# Changing an antibody Fv against a DUF5069 protein

The target is a DUF5069 domain-containing protein from Poribacteria bacterium.

Target sequence: MALDWKPRGRDLVMGDIPWLPRITDKARATISGVIGDYFYPCPADKAFLQRHGISAEQFTQLVKDNPTDEQMAEAVSKIIAAKS

Starting Fv, numbered sequentially along each chain: VH: EVQLQESGPSLVKPSQTLSLTCSVTGDSITSDYWSWIRKFPGNKLEYMGYILPGGSTNYHPSLKSRISITRDTSKNQHYLQLSSVTTEDTATYYCANQLEGYWGEGTLVTVSA VL: DIVLTQSPATLSVTPGDSVSLSCRASQSVADDLHWYQQKSHESPRLLIKYASTSMSGIPSRFSGSGSGTDFTLSINSVETEDFGMYFCQQLKTDHFTFGGGTKLEIK

In silico complex, binder last:
Amino acid sequence: MALDWKPRGRDLVMGDIPWLPRITDKARATISGVIGDYFYPCPADKAFLQRHGISAEQFTQLVKDNPTDEQMAEAVSKIIAAKS
Amino acid sequence: EVQLQESGPSLVKPSQTLSLTCSVTGDSITSDYWSWIRKFPGNKLEYMGYILPGGSTNYHPSLKSRISITRDTSKNQHYLQLSSVTTEDTATYYCANQLEGYWGEGTLVTVSA
Amino acid sequence: DIVLTQSPATLSVTPGDSVSLSCRASQSVADDLHWYQQKSHESPRLLIKYASTSMSGIPSRFSGSGSGTDFTLSINSVETEDFGMYFCQQLKTDHFTFGGGTKLEIK
Repeated sequence: MALDWKPRGRDLVMGDIPWLPRITDKARATISGVIGDYFYPCPADKAFLQRHGISAEQFTQLVKDNPTDEQMAEAVSKIIAAKS
Repeated sequence: EVQLQESGPSLVKPSQTLSLTCSVTGDSITSDYWSWIRKFPGNKLEYMGYILPGGSTNYHPSLKSRISITRDTSKNQHYLQLSSVTTEDTATYYCANQLEGYWGEGTLVTVSA
Repeated sequence: DIVLTQSPATLSVTPGDSVSLSCRASQSVADDLHWYQQKSHESPRLLIKYASTSMSGIPSRFSGSGSGTDFTLSINSVETEDFGMYFCQQLKTDHFTFGGGTKLEIK
């Protein structure tokens, strides 16, 4: 049962990575089947992913492998750093 | 300050390809997605498609067989091509970044024999 | 495609009146709805993003409310510069759609 779930705000950051809290919440909700009226990946999510060279499939797997926000931030930061 | 400006021919003959350029200053076209929208006579707005930071595109299904959006990142420009135009394609064409609310001035393209 | 229905199509008012413009979606768009103003011979101007967040520089008399399928743009004490077209747009899915617009005109 969804309990009035919604993703975190669009202006938040994790690990100094903007948008990451919002897209992570939506990916988690998609995996759990509770995303409701929200859409993953929306156009803004796709732009975030392409900006960092991450596919939606890769991101979903990262969310499965990294259940905490700290783990997610570390994992995504490593990917961004590896591509710089 | 981000600015967008459309350019291209204002008159196109039926069956030809409509080709427009969007020139962007003040931001990189690889930082976000960028859209083409048109406004028909009678004030109807229609989303046409967008291009993502990695270069992939998304097109409205009604235009998919006729539309192409490409870019030149060294010039910071996007390009719209719409093939096989008819008089029903007469419209003002805009490029835009809809997340940030930046729109070009628009360019009227008339399709007429 | 998600259909956005704006009403009324035309709204005739005297400067100083307060008005509400309606946008209804054929299915929920959550809060992924923008409001634009377009005056004659101008490009659309983004007034309200994501249902209720006013853009920088937009007069405080403009406000947005709603979520899901039912959205309202309110203009408190219309000024002469406010006359023109108003459009809503959904950005939930890749196939963005616009409402048919409301024309705000002087009575």

All structures here are computer models, and every effect on binding is predicted from them rather than measured.

## VH S to N at position 56, VL Y to K at position 50

What happens with asparagine in CDR-H2 and lysine in CDR-L2?

The pair is computed to be strongly unfavorable, so the starting Fv remains the working design. Originally, VH S56 hydrogen-bonds to target Q50 and VL Y50 rests against target R10. The variant cannot be placed reliably on the target, leaving its contacts unknown and the blame unassigned.

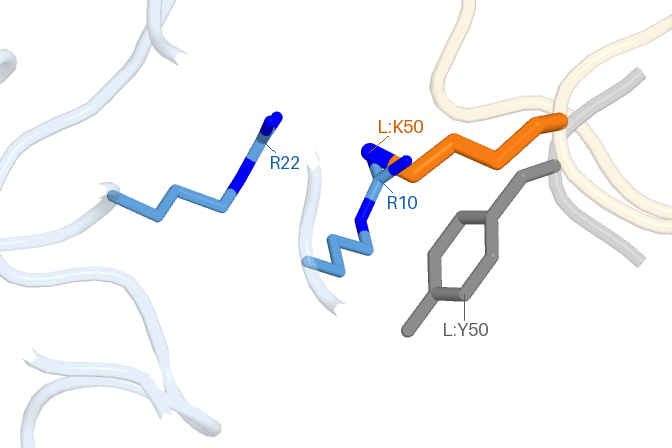
VL Y to K at position 50, overlaid on the earlier pose, with the old side chain gray, the new one orange, and target R10 and R22 blue. Dashes in these pictures mark polar contacts in a single prediction; a bond that most other predictions lack is treated as absent in the text.

## VL F to L at position 96

How does leucine compare with a ring in CDR-L3?

It is computed to be favorable and joins the working design. VL F96 packs against target P43, whereas leucine only grazes it. VL T93 loses target F39, but VH Y33 gains target A47 and VH P53 gains target R51. The smaller residue may let VH settle closer to the target helix.

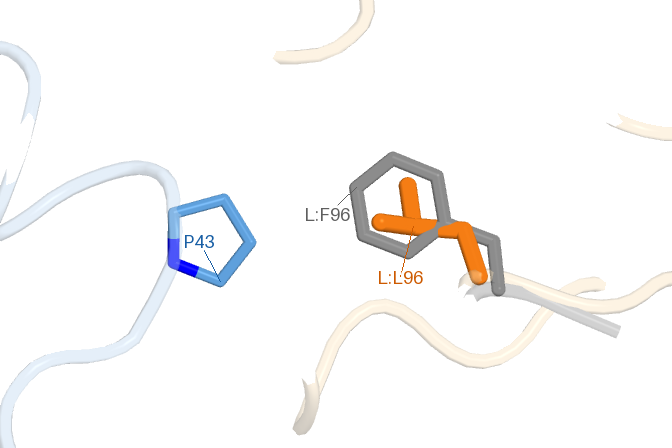
VL F to L at position 96, beside target P43.

## VH G to R at position 54, VL K to Y at position 92

What if CDR-H2 gains arginine and CDR-L3 tyrosine?

The computed effect is unfavorable, and neither is kept. VH R54 retains the backbone hydrogen bond to target Q50, adding another bond and packing there. VL Y92 preserves the bond to target D37's backbone and extends its packing from F39 to D37 and Y38, while VL A30 loses D37. These mostly added contacts do not explain the decline.

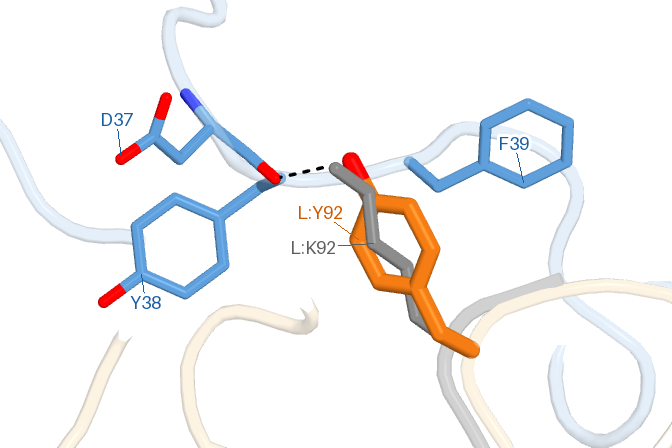
VL K to Y at position 92, with target D37, Y38 and F39.

## VL Y to L at position 50

How does leucine fare in place of the CDR-L2 tyrosine?

This change is computed to be strongly unfavorable and is dropped. Leucine touches target G9 and R22 as well as R10, but VL D31 and D32 both lose their salt bridges to R10. VH L99 also leaves target A44 for R10. The new contacts probably cannot replace the charge pairing around that arginine.

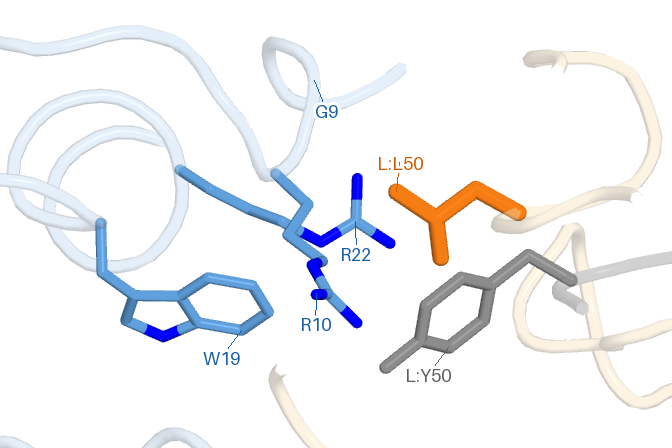
VL Y to L at position 50, among target G9, R10, W19 and R22.

## VH Y to L at position 33, VL Y to W at position 50

What comes of shrinking a CDR-H1 residue while enlarging the CDR-L2 ring?

Together they are computed to be favorable, and both enter the working design. VH L33 keeps target P43 but gives up A47, and VL L96 now packs against P43. VL W50 lies against target R10 as tyrosine did. A broad aromatic face suits arginine's flat, charged end, though neither change can be credited alone.

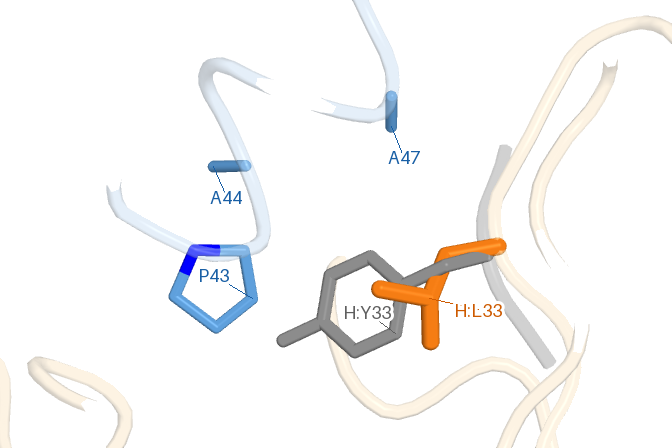
VH Y to L at position 33, near target P43, A44 and A47.

## VH P to S at position 53, VL D to E at position 32

What do serine in CDR-H2 and a longer acid in CDR-L1 bring?

The computed result is neutral, so the working design stands. VH S53 trades packing on target A47, Q50 and R51 for hydrogen bonds to the backbone of the latter two. VL E32 forms salt bridges with target R22 as well as R10. VH G55 gains a bond to target Q50 while VH S31 loses its bond to R51, so gains and losses may cancel.

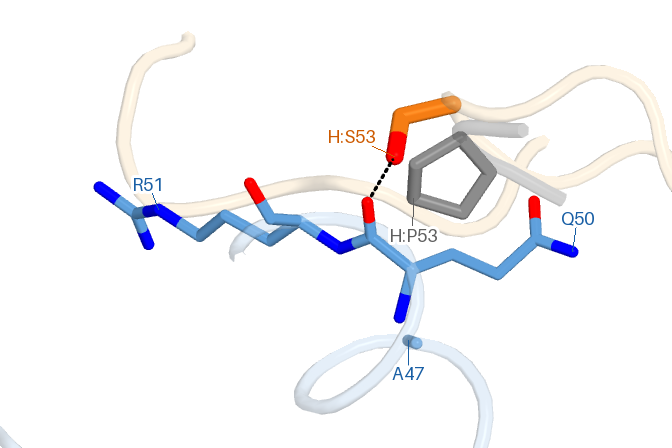
VH P to S at position 53, with target A47, Q50 and R51.

## VL A to I at position 30

How does a larger hydrophobic residue sit in CDR-L1?

Isoleucine is computed to be unfavorable, and alanine stays. Both touch target D37 and Y38, but with isoleucine VL S28 loses its hydrogen bond and packing with D37, and VL D31 loses a salt bridge to target R22. The bulk may displace these neighbors.

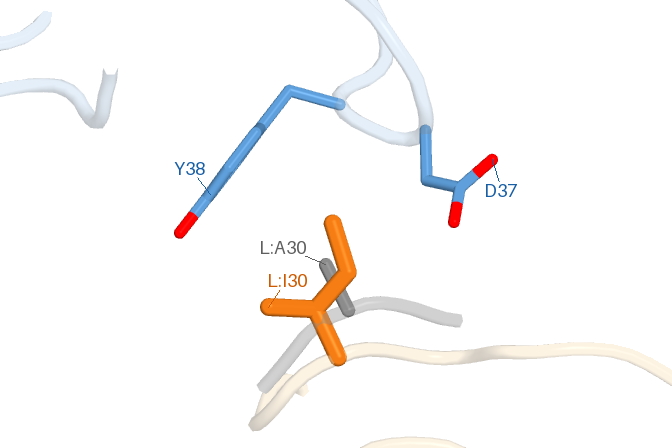
VL A to I at position 30, beside target D37 and Y38.

## VH S to Y at position 56, VL K to I at position 92

What if two polar residues become more hydrophobic?

Predicted binding is about the same, and the pair is not adopted. VH Y56 packs against target Q50 instead of hydrogen-bonding to it. VL I92 keeps target F39 but loses the bond to D37's backbone. Neither bond appears essential in this combination.

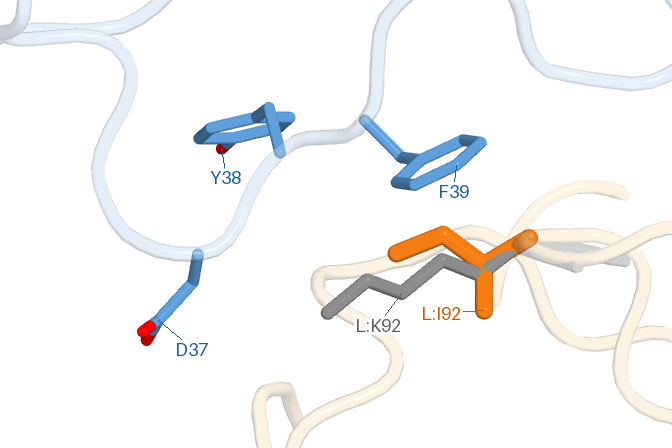
VL K to I at position 92, with target D37, Y38 and F39.

## VL K to Y at position 92

What does this tyrosine do alone?

It is computed to be neutral, and lysine stays. Again it keeps the bond to target D37 and spreads over D37, Y38 and F39, while VL A30 loses D37. This suggests VH R54 caused the earlier pair's decline, although the working design has since changed.

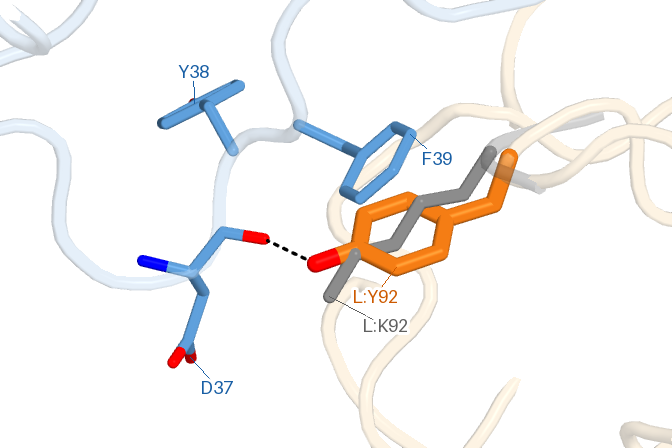
VL K to Y at position 92, near target D37, Y38 and F39.

## VL T to G at position 93

What follows from removing a CDR-L3 side chain?

Removal is computed to be unfavorable, so threonine remains. Either residue only skims target P43, but with glycine VH Y50 loses its packing there. A more flexible loop may support the neighboring contacts less well.

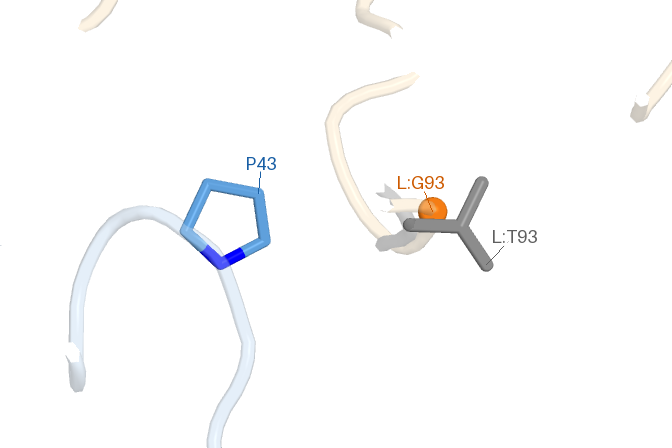
VL T to G at position 93, near target P43.

## VH S to A at position 31, VH G to P at position 55

How do alanine in CDR-H1 and proline in CDR-H2 fare?

The step makes little computed difference and is not kept. VH residue 31 bonds to target R51 through its backbone, which alanine can do too. VH residue 55 hardly reaches target Q50 either way, and VH P53 loses target A47 without evident cost.

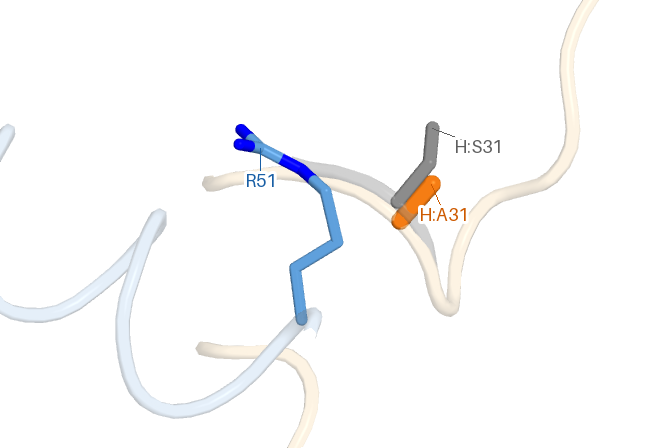
VH S to A at position 31, beside target R51.

## VL L to I at position 91

Does it matter where this CDR-L3 side chain branches?

The switch is computed to be unfavorable and is discarded. Leucine brushes target C42 and P43, isoleucine brushes only P43, and VL L96 loses its packing on P43. VL L91 may help position that neighbor.

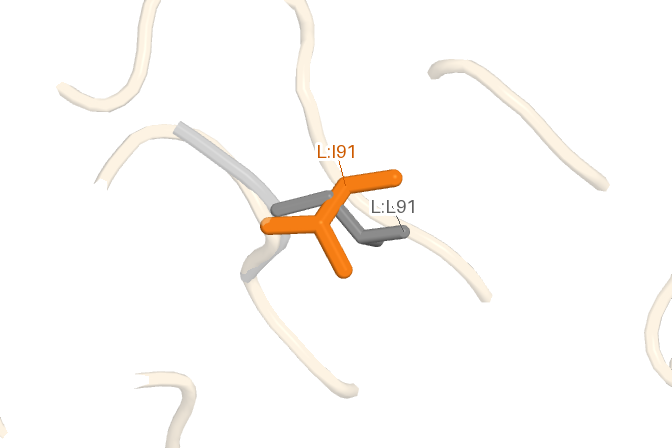
VL L to I at position 91, with no target residue close enough to draw.

## VH L to Q at position 52

What does an amide do against the target helix?

Its computed effect is neutral, leaving leucine in place. Glutamine keeps the packing on target K46, A47 and Q50 and adds hydrogen bonds to the backbone of P43 and A47. The cost of stripping water from the amide may offset them.

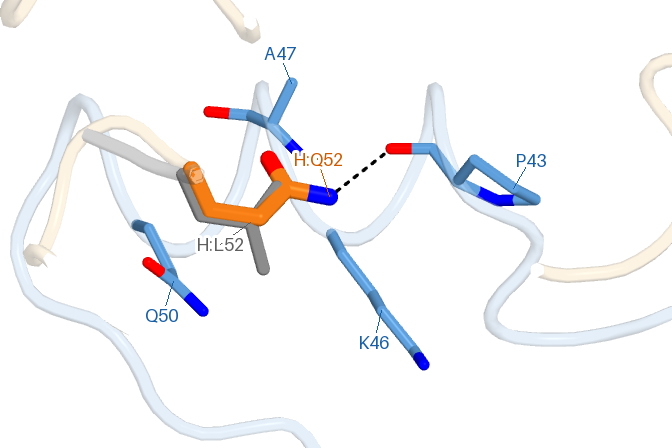
VH L to Q at position 52, with target P43, K46, A47 and Q50.

## VL L to F at position 91

How does a ring fare at this CDR-L3 site?

Phenylalanine is computed to be unfavorable and is not retained. It packs against target P43, which VL L91 only brushes, but VL L96 loses its own contact there. The ring may crowd that neighbor out.

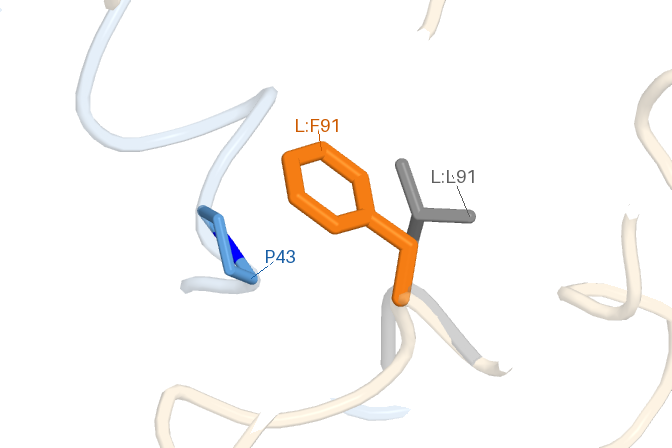
VL L to F at position 91, beside target P43.

## VH Y to F at position 50, VL L to I at position 91

What if the CDR-L3 isoleucine comes with removal of a CDR-H2 hydroxyl?

The computed outcome is unfavorable, and both are dropped. VL I91 now packs against target P43, but VH F50 scarcely reaches it and VL L96 loses its packing. Since isoleucine is unfavorable alone, the hydroxyl's role remains uncertain.

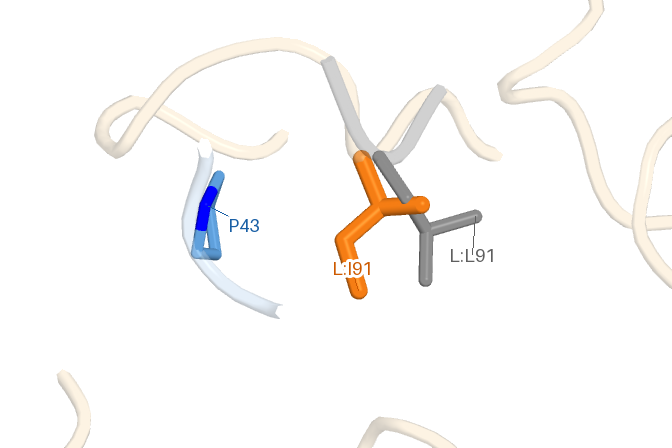
VL L to I at position 91, with target P43.

## VH P to H at position 53, VL D to S at position 32

What happens with histidine in CDR-H2 and serine in CDR-L1?

This combination is computed to be unfavorable and is set aside. VH H53 gives up proline's packing on target A47, Q50 and R51, and VH S31 loses its bond to R51. Uncharged VL S32 cannot keep the salt bridge to target R10. Either change could account for the result.

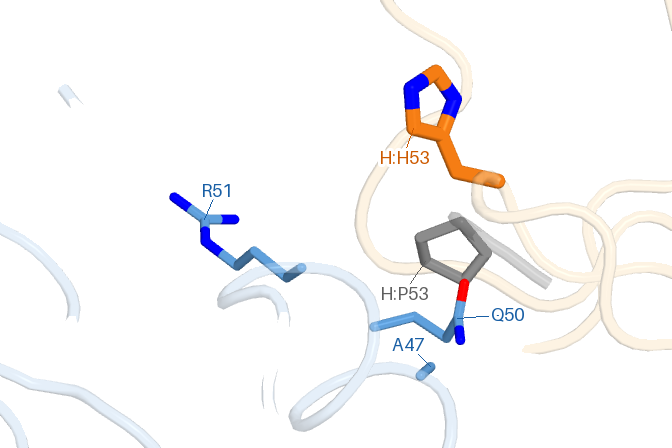
VH P to H at position 53, near target A47, Q50 and R51.

## VH S to N at position 56, VL L to Q at position 91

How does the design respond to a new amide in each chain?

The response is computed to be strongly unfavorable, so neither stays. The contacts do not show why: VH N56 still hydrogen-bonds to target Q50, and VL Q91 still brushes target C42 and P43. VH N56 now features in two large declines, but never alone.

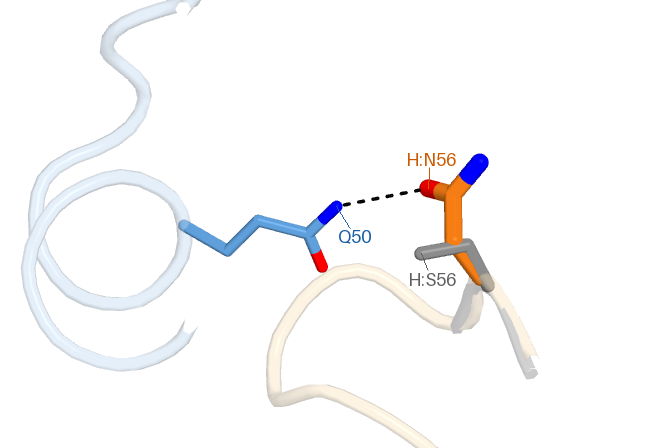
VH S to N at position 56, beside target Q50.

## VH S to Q at position 31

What does a longer polar residue do in CDR-H1?

Glutamine is computed to be neutral, and serine remains. The hydrogen bond to target R51 persists, as expected for one made through the binder's backbone.

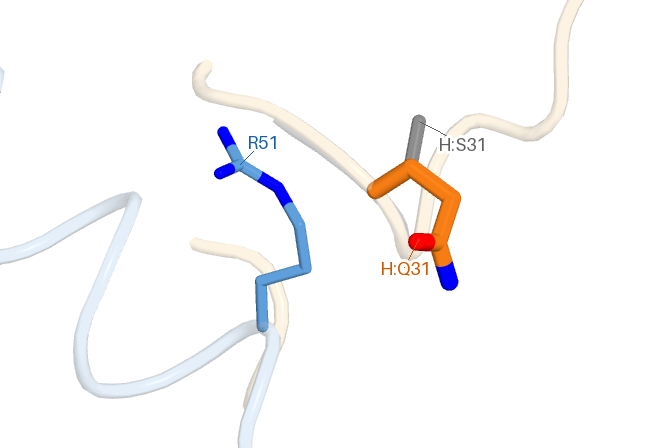
VH S to Q at position 31, with target R51.

## The resulting design

The best design carries VL F to L at position 96, VH Y to L at position 33 and VL Y to W at position 50. Its binding is computed to be far more favorable than the starting Fv's, and its interface is modelled with confidence.

Final sequences: VH: EVQLQESGPSLVKPSQTLSLTCSVTGDSITSDLWSWIRKFPGNKLEYMGYILPGGSTNYHPSLKSRISITRDTSKNQHYLQLSSVTTEDTATYYCANQLEGYWGEGTLVTVSA VL: DIVLTQSPATLSVTPGDSVSLSCRASQSVADDLHWYQQKSHESPRLLIKWASTSMSGIPSRFSGSGSGTDFTLSINSVETEDFGMYFCQQLKTDHLTFGGGTKLEIK

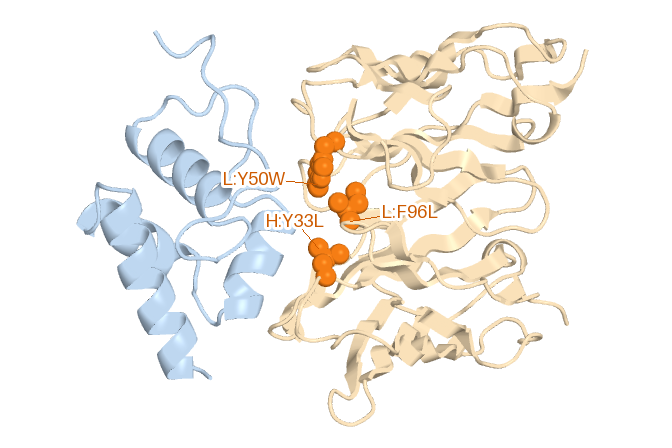
The final complex, with the target pale blue, the binder pale orange and the changed side chains as orange spheres.

## What does this target want from a binder?

Around target R10, the predictions favor an aromatic residue at VL 50 and acids at VL 31 and 32. Around target P43, they favor a hydrophobic cluster of VH L33, VH Y50 and VL L96, apparently supported by VL L91 and T93.

Along the target helix, VH L52 and P53 supply packing, VH G54 and S56 hydrogen-bond to target Q50, and the acids VL D94 and VH D32 pair with target K46 and R51, respectively. Beside target D37 and Y38, small VL A30 is preferred to isoleucine. VH 31, VH 52 and VL 92 appear more tolerant.

The predictions argue against leucine at VL 50, glycine at VL 93 and replacing VL L91. They also cast doubt on VL K50, VH R54 and VH N56, though these appear only in paired changes. Overall, they favor preserving the salt bridges to target R10 and the fit around target P43 over simply adding contacts.